Side-chain replacements in a minibinder against an FtsK gamma domain-containing protein

The target was an FtsK gamma domain-containing protein from Vibrionaceae, possibly a single domain of it.

Target sequence: MNHDDLMMKLEQREQRILNQVVVGLSEREVFGTSAIQRLCRIGYNFARRIVELGVSEGLFCSVNDYQFSLTEQGKALSEKIKNQQKQPL

Starting binder sequence (84 residues): SLRELIRSEAEDFKYIEDSDLDEEERLLALIQAVRDIVESIKKQSPGASKEQVKAEIEKTFKSEGISPDNIRIALSFASFMMSQ

The predicted pose of the binder on its target:
Amino acid sequence: MNHDDLMMKLEQREQRILNQVVVGLSEREVFGTSAIQRLCRIGYNFARRIVELGVSEGLFCSVNDYQFSLTEQGKALSEKIKNQQKQPL
Amino acid sequence: SLRELIRSEAEDFKYIEDSDLDEEERLLALIQAVRDIVESIKKQSPGASKEQVKAEIEKTFKSEGISPDNIRIALSFASFMMSQ
Repeated sequence: MNHDDLMMKLEQREQRILNQVVVGLSEREVFGTSAIQRLCRIGYNFARRIVELGVSEGLFCSVNDYQFSLTEQGKALSEKIKNQQKQPL
Repeated sequence: SLRELIRSEAEDFKYIEDSDLDEEERLLALIQAVRDIVESIKKQSPGASKEQVKAEIEKTFKSEGISPDNIRIALSFASFMMSQ
């Protein structure tokens, strides 16, 4: 597998995990990296990267140094994904 | 420090190396760890040579018990990232 292909797959993986977070933590008022680690079965360093990515994309906002919440954009993405998963025949 | 950063990433990856995740997921976790290491080095220690970075990754990953095959992959990707 060439290195450019690996970079593309890495970005796709980050998006899959980010989608997992916006769906799986949508019912939480606030969450931290530990909730992401448990939900996605990933290490602390990668959970930190997912938080930074979500903030930079406008899906999360920082409540304080250790806690984050979904923005309205994050909640909208969560609902979009949930609706796609429930699609009727 | 650089060594502490690499050790933290190695510890996180070793847990995944020993897990039930499929081969592609474990590979991507390894590549993510290396990307995080190199990005941090470029920010915190921009004078470090490619050879210094690879030597420290190899030493630290070995000490954490990461497999030889995964160490070879990590060094190959680190070399690629350092050349970017």

All structures and outcomes below were computed rather than measured, and may not reflect real binding.

(1) Predicted affinity with L28F and F77A: a large decline from the starting design, which served as the first reference. Binder L28, in helix 2, had rested against target K9 and R13, while binder F77, in helix 4, had covered target H3, L6 and M7. The candidate could not be placed reliably on the target, so its contacts were unknown. Either crowding at position 28 or removal of the ring at 77 could have been responsible. Neither replacement was kept.

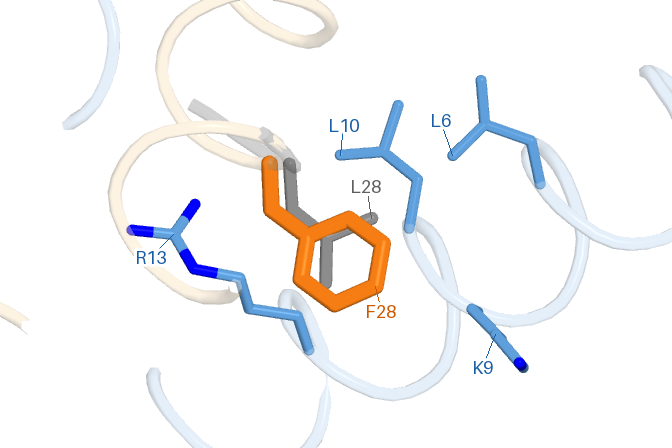
Binder L28F beside target L6, K9, L10 and R13, with the old side chain gray, the new one orange and the target residues blue. In every panel, a dashed line is a polar contact in that particular model; a bond that most other predictions lack is treated as absent in the text.

(2) The sequence containing D36L was predicted to bind the target more tightly. In helix 2, the aspartate had formed a salt bridge with target R49, whereas leucine packed against target N45, F46 and R49. A nonpolar side chain plausibly suited the phenyl ring and the aliphatic stem of the arginine, whose charge remained paired with binder E39. Binder Q32 also gained a hydrogen bond to target E14, although helix 1 lost some contacts with target G43 and N45. This candidate became the reference.

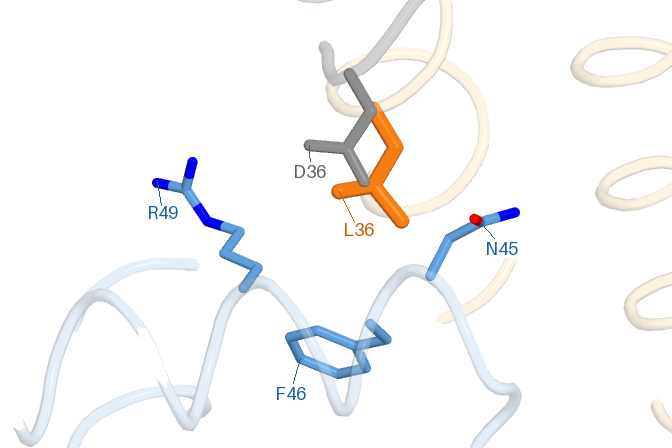
Binder D36L with target N45, F46 and R49.

(3) After F77R, the modelled affinity for the target was much lower. Arginine still touched target L6 and formed a hydrogen bond to the backbone of target M1, but it gave up the phenylalanine's packing against target H3 and M7. Binder L27 and L28 lost contacts as well. A flexible, charged side chain was probably a poor substitute for a flat ring on this largely nonpolar patch, and F77 was retained.

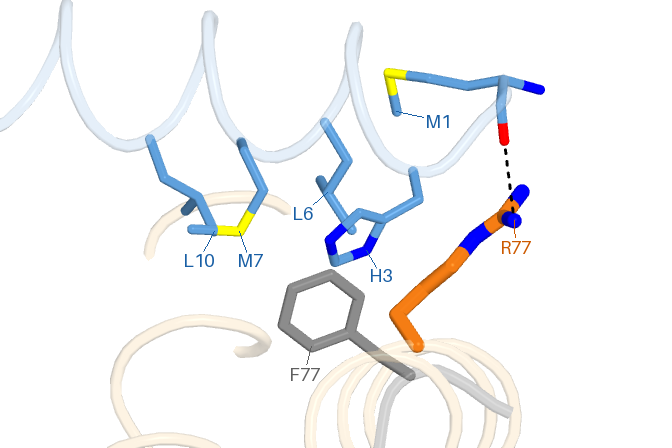
Binder F77R with target M1, H3, L6, M7 and L10.

(4) Following F77V, the complex showed greatly impaired binding in the prediction. Valine made no lasting contact with the target, leaving target H3, L6 and M7 without the ring that had covered them. In the same helix, binder I73 lost its packing against target M1, and binder S76 its hydrogen bond to target H3. Nonpolar character alone thus appeared insufficient without the reach of phenylalanine. The reference was unchanged.

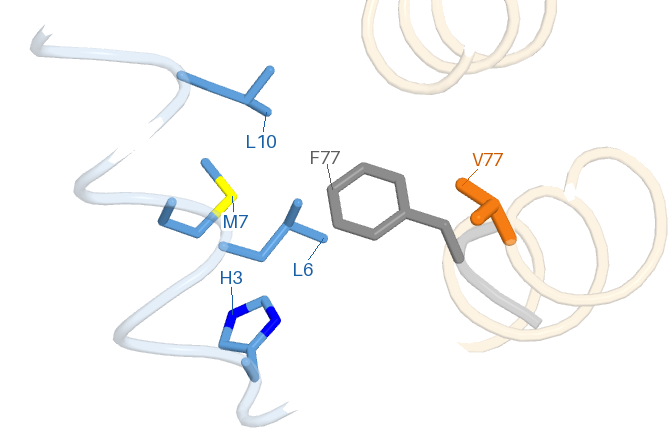
Binder F77V with target H3, L6, M7 and L10.

(5) With E24K and R35L together, predicted engagement with the target weakened sharply. Both positions lay in helix 2. Binder E24 had formed a salt bridge with target K9, which the like-charged lysine only grazed. Binder R35 had paired with target E14 and lain against target L10, despite sitting near the positive target R49; leucine only brushed target M7 and L10. The loss of both salt bridges offered a likely explanation, but their shares could not be separated. The candidate was discarded.

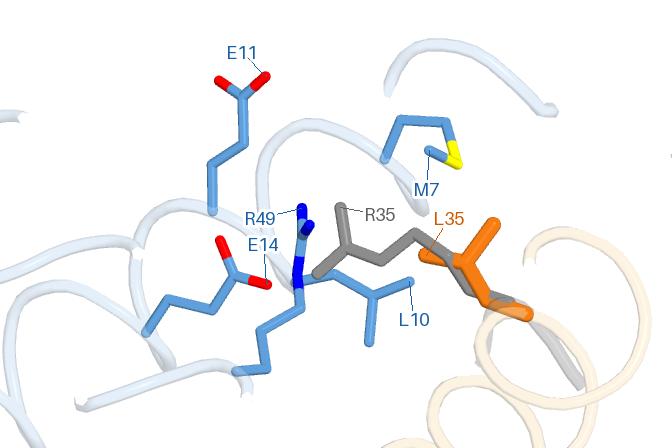
Binder R35L with target M7, L10, E11, E14 and R49.

(6) For E9D with I31E, binding was expected to deteriorate severely. Binder E9, in helix 1, had donated its polar tip to a hydrogen bond with target N45, and binder I31, in helix 2, had packed against target L6 and L10. No dependable binding arrangement emerged for the candidate. Placing a carboxylate against two leucines was a plausible cause, though the shorter side chain at position 9 could also have contributed. Neither replacement was carried forward.

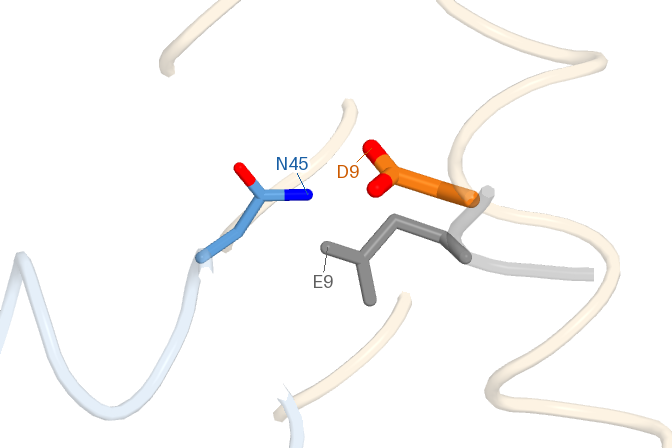
Binder E9D beside target N45, with the variant superimposed on the earlier design's pose.

(7) Predicted affinity with E9Q and F77Y: a large decline from the reference. At binder position 9, glutamine packed against target N45 in place of the glutamate's hydrogen bond. At position 77, tyrosine kept contact with target H3 and L6 but not M7, and some packing by binder L27, L28 and L36 disappeared. A hydroxyl poorly accommodated on the nonpolar patch would fit the other results at position 77, but the pairing left this unproven. Both replacements were dropped.

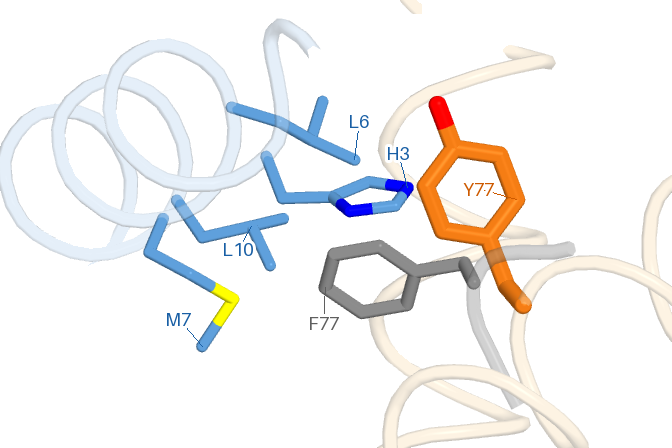
Binder F77Y with target H3, L6, M7 and L10.

(8) The sequence containing I16T and S19Q bound the target more tightly in the model. Neither original residue, both in helix 1, had made a persistent target contact. Binder Q19 now packed against target R41, while binder T16 lay at the fringe of target R13, R41, I42 and G43. Binder S8 also gained hydrogen bonds to target N45, although binder L36 lost its packing against target N45 and F46. Helix 1 may have seated better along the target's R41–G43 loop, but neither replacement could be credited alone. Both entered the reference.

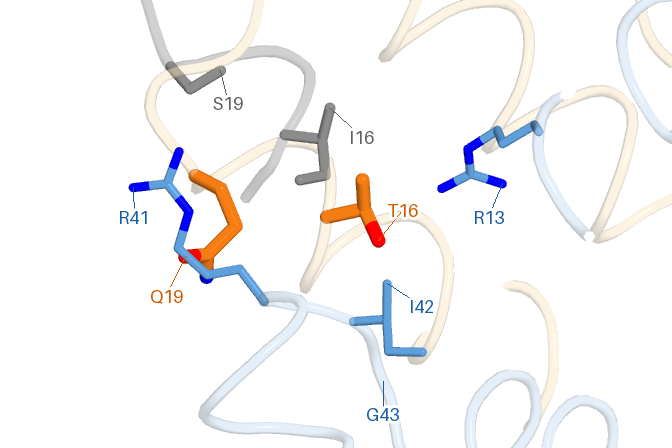
Binder I16T and S19Q with target R13, R41, I42 and G43.

(9) After F80Y, the predicted affinity was about the same. The ring in helix 4 continued to pack against target H3 and M7, and its new hydroxyl formed a hydrogen bond with target D4. Elsewhere, the salt bridge between binder E24 and target K9 was lost. The new bond may have offset that loss, or both may have been worth little in competition with water. F80 was retained.

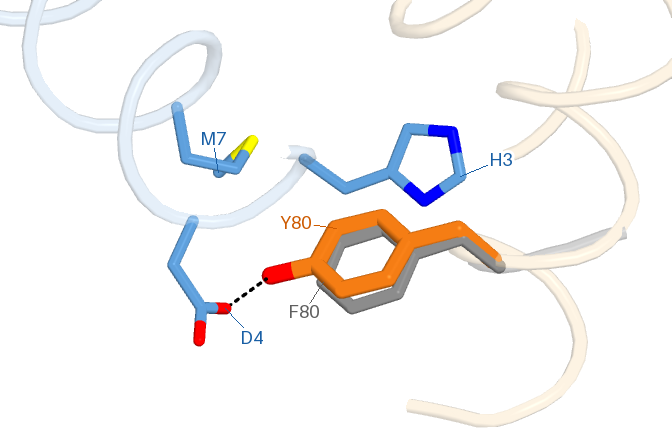
Binder F80Y with target H3, D4 and M7.

(10) Following Q32E, the complex showed essentially unchanged binding in the prediction. Binder Q32, in helix 2, had packed against target F46 and formed a hydrogen bond with target E14. Glutamate kept the packing and gained a salt bridge with target R49, but it also placed a negative charge near target E14. Attraction and repulsion probably came close to cancelling, and the replacement was not adopted.

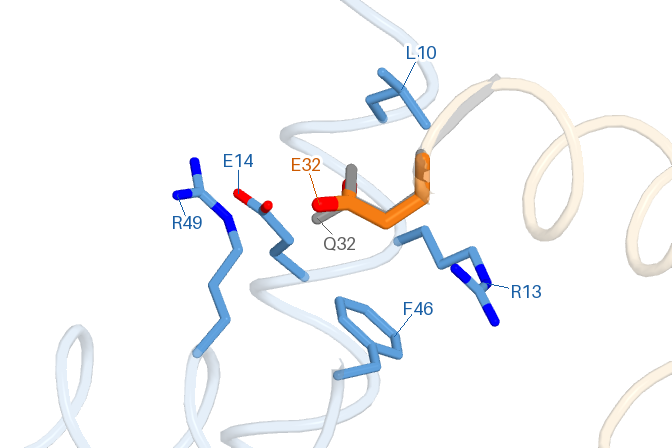
Binder Q32E with target L10, R13, E14, F46 and R49.

(11) With E25A and I73A together, predicted engagement with the target weakened. Binder E25, in helix 2, had packed against target R13 and formed salt bridges with target R13 and R16, none of which alanine maintained. In helix 4, shortening binder I73 reduced its packing against target M1 to a glancing contact. Either truncation, or both, could have accounted for the decline. The reference stood.

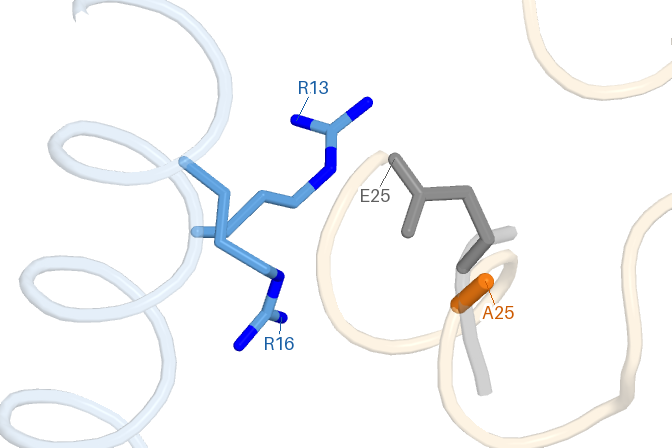
Binder E25A with target R13 and R16.

(12) For A29I, binding was expected to hold roughly steady. Alanine and isoleucine alike only skimmed target R13 from helix 2, so the extra bulk apparently found little surface to cover. Binder Q32 and L36 gained packing against the target, while binder S8 and E9 lost contacts with target N45. A29 was retained.

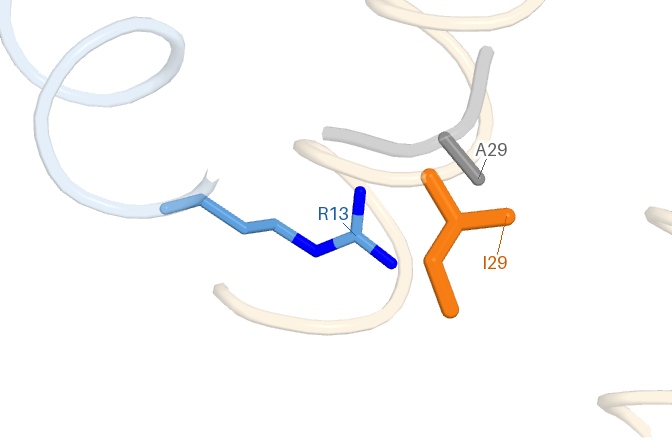
Binder A29I with target R13.

(13) Predicted affinity with F80W: no clear departure from the reference. Tryptophan packed against the same target residues, H3 and M7, as phenylalanine had. Nearby, binder Q32 gained contact with target L10, while binder I31 lost it and binder F77 lost contact with target M7. Together with F80Y, this suggested that position 80 accepted different aromatic rings without rewarding a larger one. The replacement was not kept.

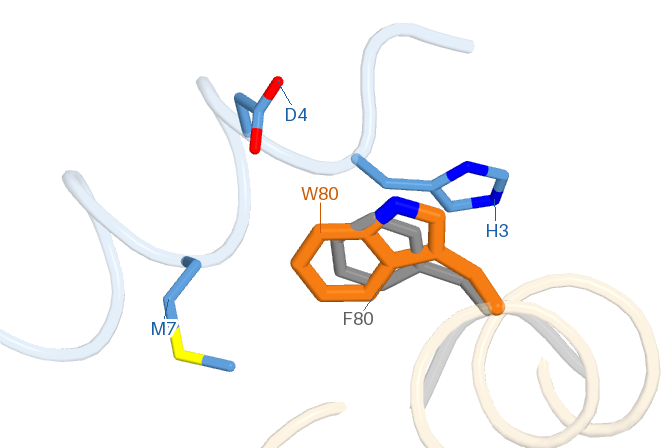
Binder F80W with target H3, D4 and M7.

(14) The sequence containing Y15S was predicted to bind the target about as tightly as the reference. Binder Y15, in helix 1, had lain against target I42 and G43, whereas serine made no consistent contact. Binder S8 and E9 also lost contacts with target N45, while binder Q32 and L36 gained packing. The tyrosine's contacts were therefore either minor or compensated by helix 2. Y15 remained in the reference.

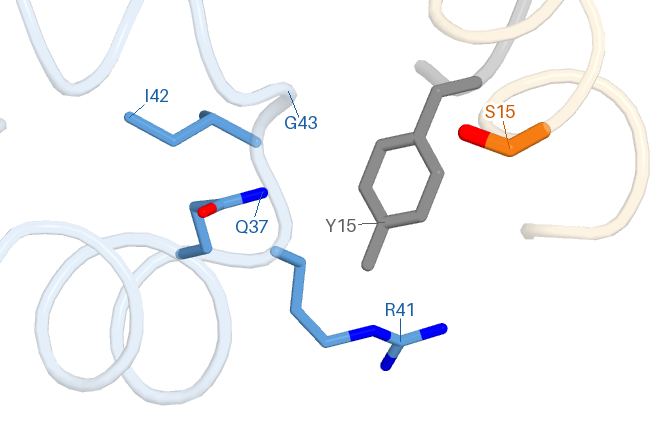
Binder Y15S with target Q37, R41, I42 and G43.

(15) After E9L, the computed affinity for the target was higher. Glutamate had packed only against target N45, whereas leucine reached both target N45 and F46. Further along helix 1, binder D12 gained a hydrogen bond to target N45 and packing against target F46, while losing a bond to the backbone of target Y44. Binder Q19 gained a hydrogen bond to the backbone of target R41. As with D36L, exchanging an acid for leucine near target F46 plausibly provided better nonpolar cover. This candidate became the reference.

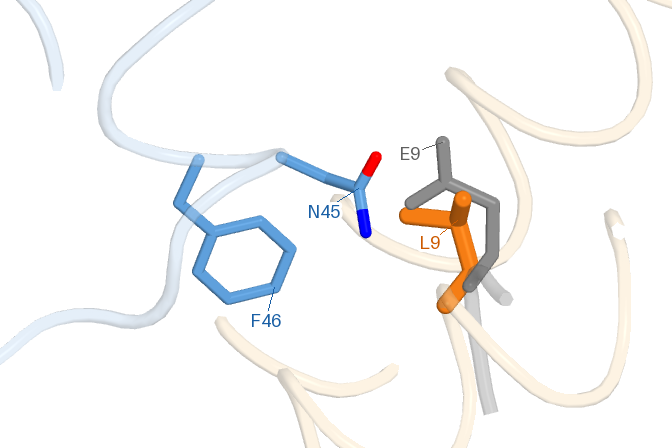
Binder E9L with target N45 and F46.

(16) Following E25H, the complex showed little change in predicted binding. The glutamate's salt bridges with target R13 and R16 gave way to a hydrogen bond and packing between histidine and target R13. A negative charge was thus apparently dispensable at binder position 25 when the side chain still engaged that arginine, as alanine had not. E25 was retained.

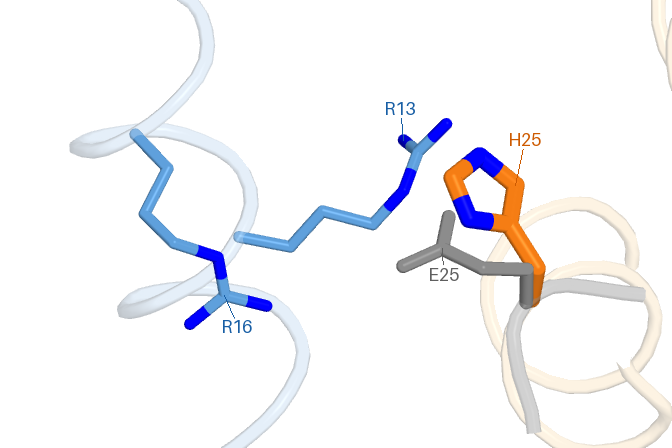
Binder E25H with target R13 and R16.

The best design overall was candidate 15, which carried E9L, I16T, S19Q and D36L. It was predicted to bind far better than the starting design, and its interface was modelled with confidence.

Final binder sequence: SLRELIRSLAEDFKYTEDQDLDEEERLLALIQAVRLIVESIKKQSPGASKEQVKAEIEKTFKSEGISPDNIRIALSFASFMMSQ

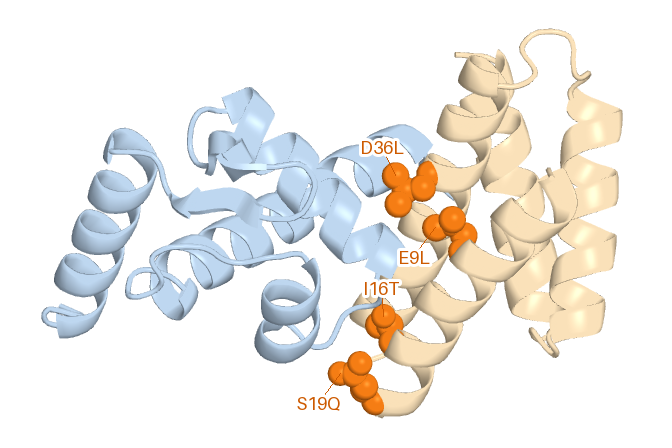
The final complex, with the target in pale blue, the binder in pale orange and the side chains that differ from the start as orange spheres.

The predictions favored nonpolar cover over two parts of the target. On the patch formed by target H3, L6, M7 and L10, phenylalanine at binder position 77 was the clearest requirement, accompanied by L27, I31 and any of the tested aromatic residues at 80. Around target N45 and F46, leucine was preferred to the original acids at binder positions 9 and 36, with S8 and D12 supplying hydrogen bonds. T16 and Q19 were favored as a pair beside the target's R41–G43 loop.

Complementary charges completed the modelled interface: binder E24 faced target K9, binder R35 faced target E14, and binder E39 faced target R49. Binder position 25 accepted glutamate or histidine against target R13, and the replacements tried at 15, 29 and 32 made little difference.

The predictions argued most directly against a small or charged residue at binder position 77. With less certainty, because these changes came in pairs, they also disfavored tyrosine at 77, a ring at 28, an acid at 31, loss of the salt bridges at 24 and 35, and truncation of 25 and 73 to alanine.